Mutating a minibinder against nicotinic acid mononucleotide adenyltransferase

The starting design is a 63-residue minibinder with three helices. Its second and third helices, and the long loop between them, rest against the strands of its target, a nicotinic acid mononucleotide adenyltransferase from Flavobacteriaceae. All structures here are modeled, so every effect on binding is a prediction, not a measurement.

Target sequence: MKNFTFLLMFAIALTGAYAQQKKEQHLNKETNLIEVTYYHNNDQVSQQGTFNLEGRLHGKWISYNEQGVKITEGSYDNGIKTGKWFFWSQDGVKEIIYDNNSIASINESTNKTRLVDKH

Starting binder sequence: SEEARKYRERLYRETRASLKAQGYTPEQIEKFIKFLSDLLYGAPLPHMTFSPEELQQMARYVL

On the binder's second helix, Phe35, Asp38 and Leu39 gather around target Lys94. In the loop, His47 sits against target Tyr38 and Trp61, and Met48 against target Thr72 and Trp85. On the third helix, Glu54 pairs with target Lys81, while Gln57, Met58 and Tyr61 follow the target strand from Ser102 to Ile106.

Residues belong to the binder unless marked as the target's. Each mutant is built on the baseline, the best design so far, and its mutations are carried forward only if predicted binding improves.

Leu45→Asn + Tyr61→Phe: predicted binding improves over the starting design. Asn45 settles against target Gln47, which leucine only grazes. Without the tyrosine hydroxyl, position 61 loses a hydrogen bond to the backbone of target Ala104, but its ring now lies along target Ile103 through Ile106. A nonpolar ring plausibly suits these isoleucines, although the pose shifts and neither mutation is tested alone. Both enter the baseline.

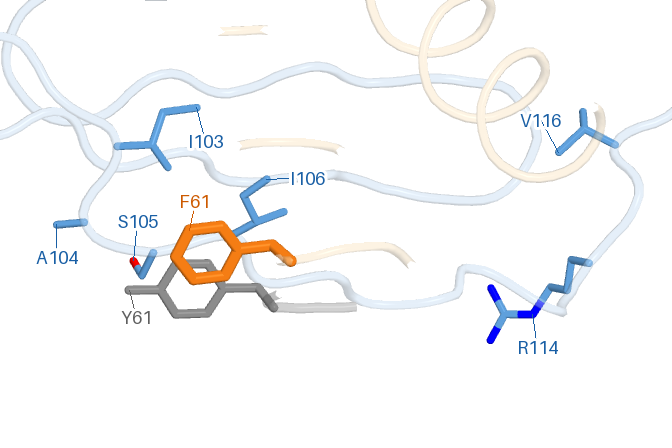
Tyr61→Phe beside target Ile103 through Ile106, with the old side chain gray, the new one orange and target residues blue. Dashes in these pictures mark polar contacts in a single prediction; the text follows the consensus of the predictions, so the two can differ.

The Phe35→Met + Tyr41→Lys + Glu54→Tyr mutant is set against the baseline, and its predicted binding is far inferior. No reliable pose emerges, so the new contacts are unknown. In the baseline, Phe35 leans on target Lys94 and Ile106, Tyr41 covers target Ile71, Ser89 and Gln90, and Glu54 forms a salt bridge with target Lys81. Replacing both rings and the charge may remove too much support.

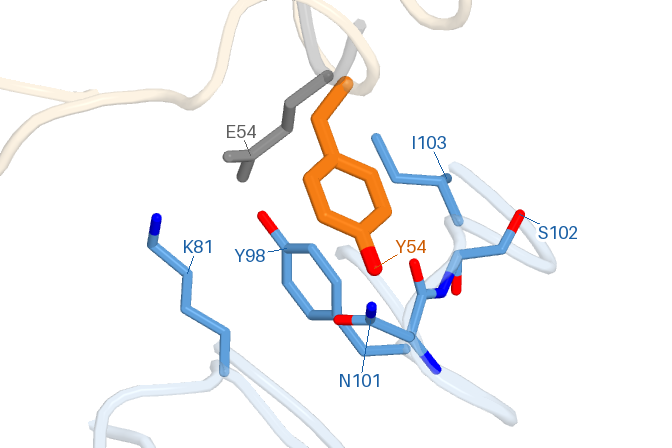
Glu54→Tyr near target Lys81 and Tyr98, with the mutant laid onto the earlier pose.

For Phe35→Tyr + Ala43→Asn + Pro46→Tyr, predicted binding moves sharply downward. The binder adopts a different pose, in which Tyr35 hydrogen-bonds to the backbone of target Trp88 instead of packing against target Lys94 and Ile106. Asn43 remains marginal, and Tyr46 finds no lasting partner. The hydroxyl at position 35 may be a poor fit for the original site, though the other mutations could contribute.

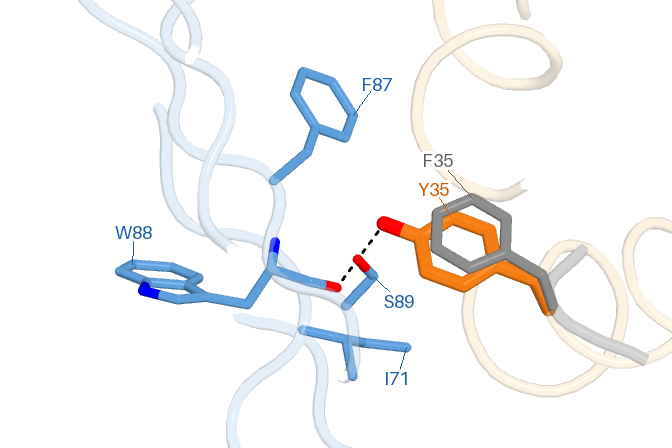
Phe35→Tyr near target Phe87, Trp88 and Ser89, with the old binder laid onto the new pose.

When Glu3→Asp + Glu54→Asp + Met58→Val is modeled, the complex is destabilized. Asp54 keeps the salt bridge to target Lys81 but loses the hydrogen bond to target Tyr98. Val58 touches target Ile103 but no longer target Ile106, and position 3 stays peripheral. The shorter side chains on the third helix seem to lack the necessary reach.

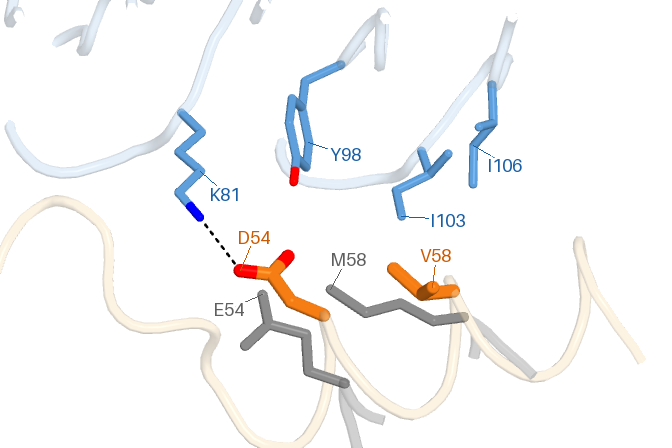
Glu54→Asp and Met58→Val near target Lys81, Tyr98, Ile103 and Ile106, with the old binder laid onto the new pose.

Asp38→Gly + Ala43→Gly + Glu54→Gln: predicted binding deteriorates. Gly38 cannot keep the salt bridge to target Lys94, and neutral Gln54 leaves target Lys81 and Tyr98 for target Asn101 and Ile103. The bridge from Lys34 to target Asp91 also disappears, as do the faint contacts of position 43. Lost charge pairing is a likely cause, and glycine may also loosen the second helix.

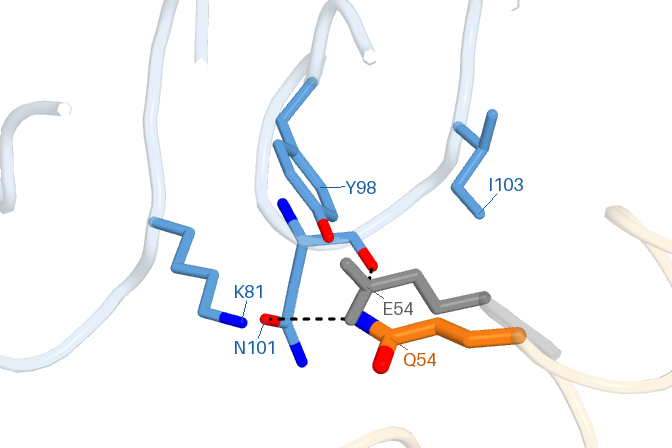
Glu54→Gln among target Lys81, Tyr98, Asn101 and Ile103.

Compared with the baseline, the Glu3→Lys + Asn45→His + Phe50→Trp mutant has inferior predicted binding. Where Phe50 only brushes target Lys81, Trp50 presses against target Lys81, Trp85 and Phe87. However, the binder sits differently, His45 loses target Gln47, and Lys3 has no stable partner. A larger side chain can gain local contacts without the whole design benefiting.

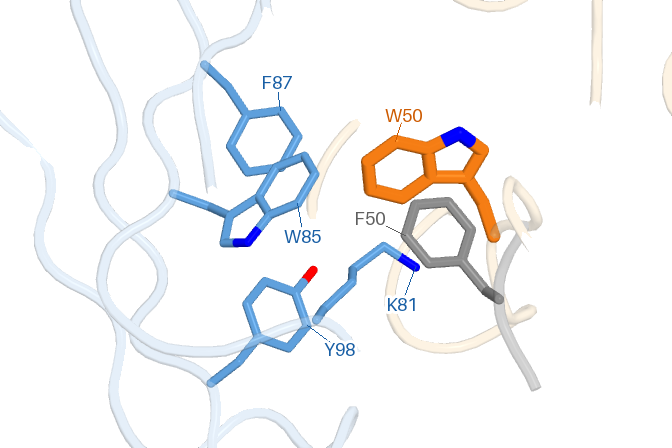
Phe50→Trp beside target Lys81, Trp85 and Phe87.

With Tyr41→Phe + Asn45→Asp + Phe50→Ile, the direction of predicted binding is downward. Phe41 gives up the packing against target Ile71 and Ser89 and merely skims target Gln90. Asp45 loosens from target Gln47, and Ile50 loses the light contact with target Lys81. The tyrosine hydroxyl may suit its partly polar surroundings, but contacts thin at every mutated site.

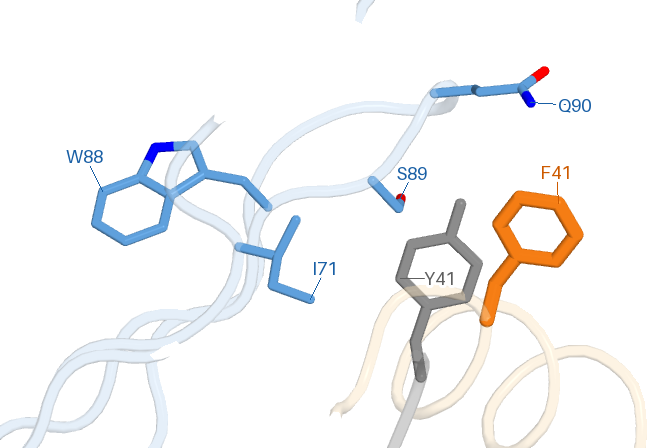
Tyr41→Phe near target Ile71, Ser89 and Gln90.

Modeling Gln57→Tyr + Met58→Leu + Phe61→His strongly destabilizes the complex. Tyr57 lies against target Ile103 and Ile106 but lacks glutamine's hydrogen bond to the target Ile103 backbone. Leu58 keeps methionine's partners, while His61 retains only target Ile106 from the stretch that phenylalanine covers. The missing bond and the smaller, more polar ring probably weaken the hold on this strand.

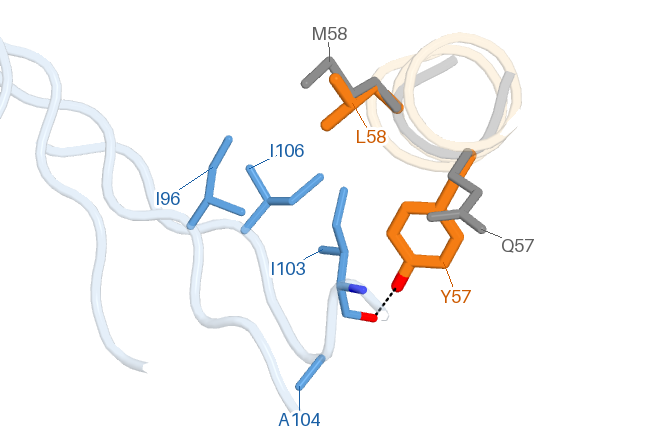
Gln57→Tyr and Met58→Leu near target Ile103 and Ile106, with the old binder laid onto the new pose.

Leu39→Ala + Gln57→Ser: predicted binding deteriorates greatly. The model cannot place this mutant with confidence, so only the old contacts offer clues. Leu39 fills a patch formed by target Phe87, Lys94 and Ile96, and Gln57 bonds to the backbone of target Ile103. Alanine is probably too small for that largely nonpolar patch, though serine may add to the cost.

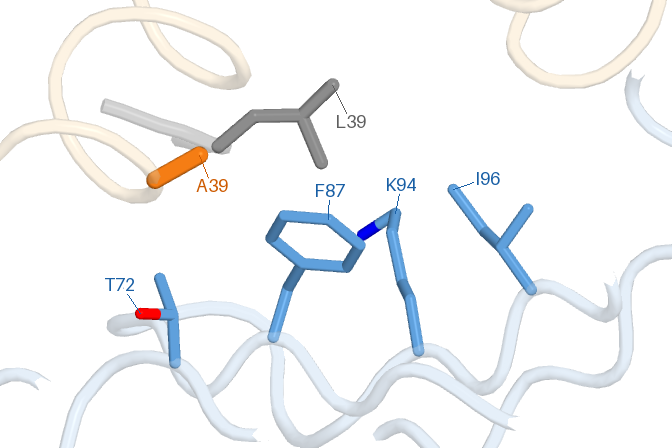
Leu39→Ala beside target Phe87, Lys94 and Ile96.

The Pro44→Leu + Asn45→His + Gln57→Ser mutant proves inferior to the baseline in predicted binding. The contacts do not explain why. His45 still meets target Gln47, Ser57 preserves the bond and packing with target Ile103, and Leu44 grazes target His40 and Glu66 where proline has no steady partner. A less rigid loop is one possibility.

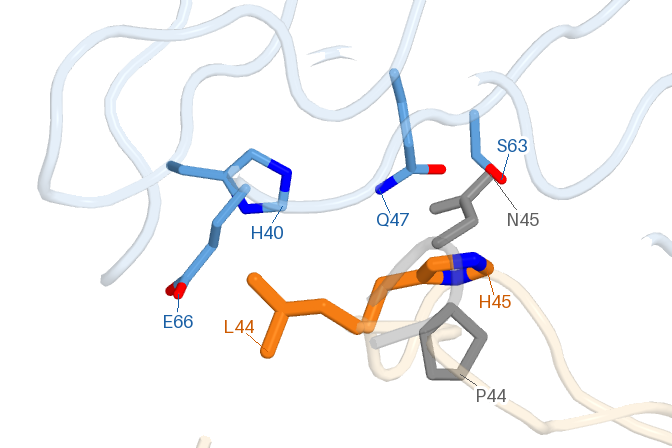
Pro44→Leu and Asn45→His near target His40, Gln47 and Glu66, with the old binder laid onto the new pose.

For Ala43→Val + Phe61→Trp, predicted binding shows no clear movement. Val43 firms up a faint contact with target His40, and Trp61 covers the same target residues as phenylalanine, Ile103 through Ile106. The strand appears to accept a larger aromatic ring without rewarding it. The baseline stays as it is.

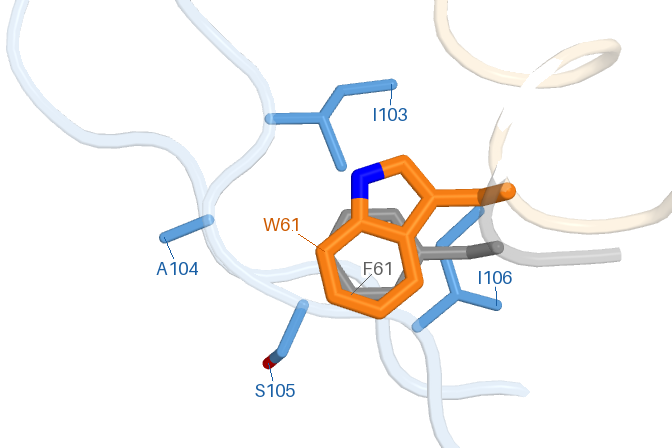
Phe61→Trp along target Ile103 through Ile106.

When Asn45→Tyr + Pro46→Trp is modeled, the complex is about as stable as before. Tyr45 lets go of target Gln47, while Trp46 replaces proline's light contacts with packing against target Tyr38. Nearby, Pro44, His47 and Met48 gain contacts as the pose shifts. Gains and losses may cancel, and neither mutation is kept.

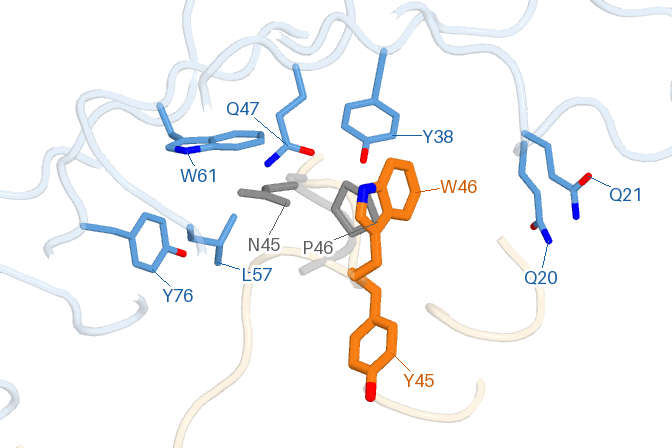
Asn45→Tyr and Pro46→Trp near target Gln21, Tyr38 and Gln47.

Ala43→Gly + Thr49→Asn: predicted binding weakens relative to the baseline. Gly43 loses alanine's slight contact with target His40 and Ile71, and Asn49 no longer makes the backbone hydrogen bond to target Lys81. Since that bond depends on where the main chain lies, the mutations may act by changing the loop's shape.

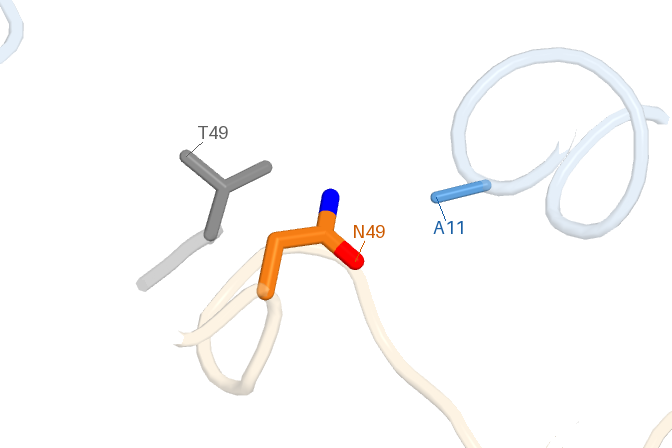
Thr49→Asn shown with target Ala11.

Set against the baseline, the Asp38→Ala + Pro46→Arg + Phe61→Asn mutant is predicted to bind less well. Arg46 reaches further than proline, bonding to the backbone of target Tyr18 and Ala19. However, Ala38 loses the salt bridge to target Lys94, Lys34 parts from target Asp91, and Asn61 holds only target Ile106. These losses on the helices seem to outweigh the gain in the loop.

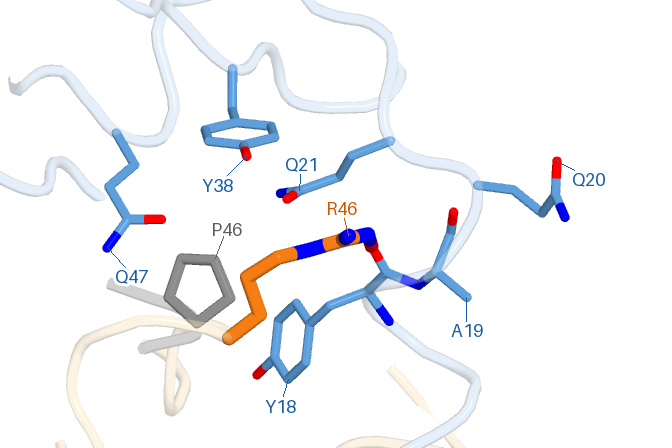
Pro46→Arg near target Tyr18, Ala19 and Tyr38.

With Leu40→Gly + Ala43→Glu + Thr49→Gly, predicted binding moves upward. Glu43 rests on target Ile71, which alanine only brushes. Gly49 keeps the backbone bond to target Lys81, and position 40 has no steady contact before or after. As the pose shifts, His47 and Met48 both reach target Trp61, and Pro44 gains a backbone bond to target Gln21, while Gln57 and Met58 lose some packing. The glycines may let the loop settle more closely, but no mutation is isolated. All three join the baseline.

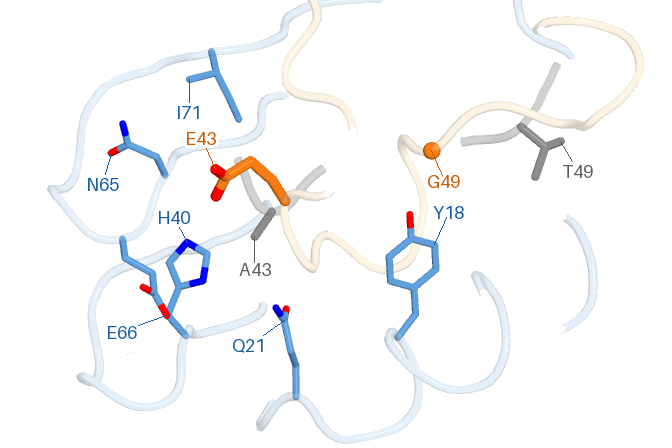
Ala43→Glu and Thr49→Gly shown with target Gln21, His40 and Ile71.

Modeling Tyr7→Phe + Met48→Phe leaves the stability of the complex essentially unchanged. Phe7 moves from target Ala17 to target Met9, Phe10 and Leu14. Phe48 keeps all of methionine's partners, including target Trp61, Thr72 and Trp85, which suggests that this pocket accepts either large nonpolar side chain. Other contacts are traded as the pose shifts, and the baseline is retained.

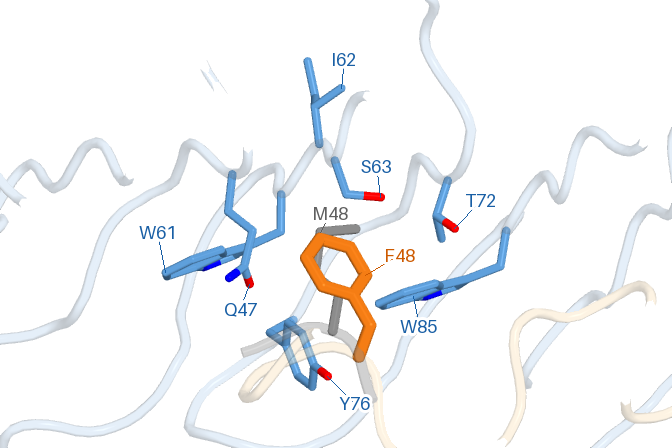
Met48→Phe among target Gln47, Trp61, Thr72 and Trp85.

Glu3→Thr + Asp38→Tyr + Met58→Trp: predicted binding falls far below the baseline. Each new side chain finds packing: Thr3 on target Tyr18, Tyr38 on target Trp88 through Gln90, and Trp58 on target Phe87, Lys94 and Ile96 as well as Ile103. Yet the salt bridges to target Lys94 and Asp91 vanish, and Phe35 loses target Ile106. Bulk seems a poor substitute for charge pairing, and Trp58 may crowd the patch that Leu39 occupies.

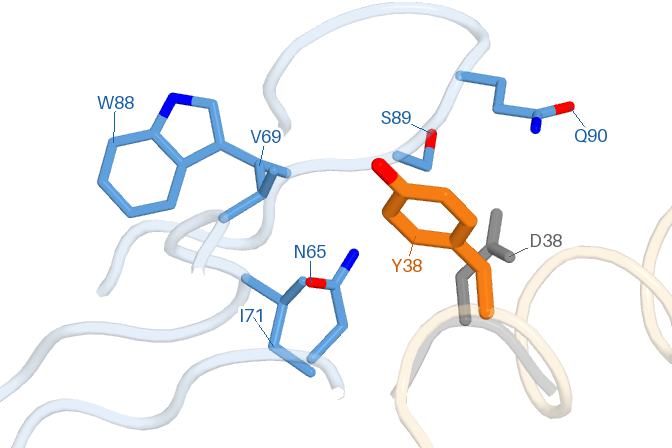
Asp38→Tyr near target Trp88, Ser89 and Gln90, with the old binder laid onto the new pose.

The Leu11→Ala + Phe35→Leu mutant is weighed against the baseline, and its predicted binding is inferior. Ala11 loses the packing against target Leu14, while Leu35 keeps target Lys94 but falls short of target Ile106. Pro44 also loses its bond to target Gln21. Reduced nonpolar contact at either mutated site could explain the decline, despite some gains elsewhere.

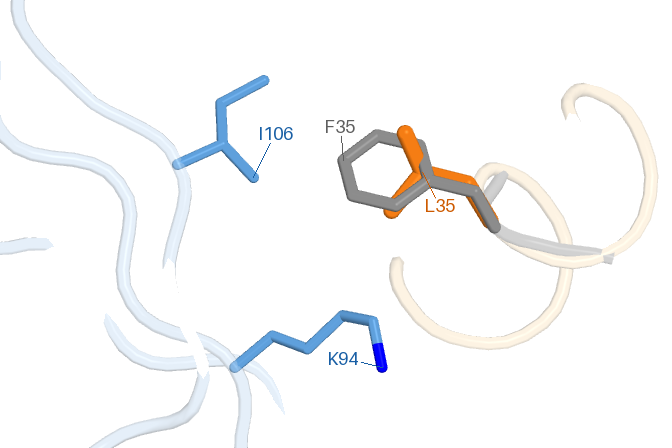
Phe35→Leu beside target Lys94 and Ile106.

The best design overall carries Leu40→Gly + Ala43→Glu + Leu45→Asn + Thr49→Gly + Tyr61→Phe. It is predicted to bind far better than the starting design, and its interface is modeled with confidence.

Final binder sequence: SEEARKYRERLYRETRASLKAQGYTPEQIEKFIKFLSDLGYGEPNPHMGFSPEELQQMARFVL

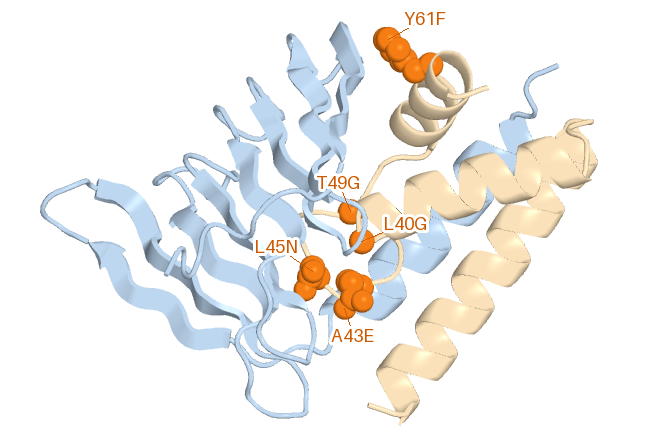
The whole final complex, with the target pale blue, the binder pale orange and the side chains that differ from the start as orange spheres.

Because every mutant combines mutations, the preferences of single positions are inferred. On the second helix, the predictions favor Phe35 against target Lys94 and Ile106, and a leucine-sized nonpolar residue at 39 against target Phe87 and Ile96. They also favor keeping the charge pairs from Lys34 to target Asp91 and from Asp38 to target Lys94. On the third helix, they favor glutamate at 54, long enough to bond with both target Lys81 and Tyr98. Along target Ile103 through Ile106, they favor a hydrogen-bonding Gln57, a flexible Met58 and a hydrophobic ring at 61, either phenylalanine or tryptophan.

In the loop, the favored design places His47 against target Tyr38 and Trp61, methionine or phenylalanine at 48 against target Trp61 and Trp85, and a backbone bond from position 49 to target Lys81. Glycines at 40 and 49 do well together with Glu43. The predictions argue against removing the interface acids, shrinking the nonpolar anchors, putting a smaller polar residue at 61, or adding bulk that wins local contacts at the expense of established ones.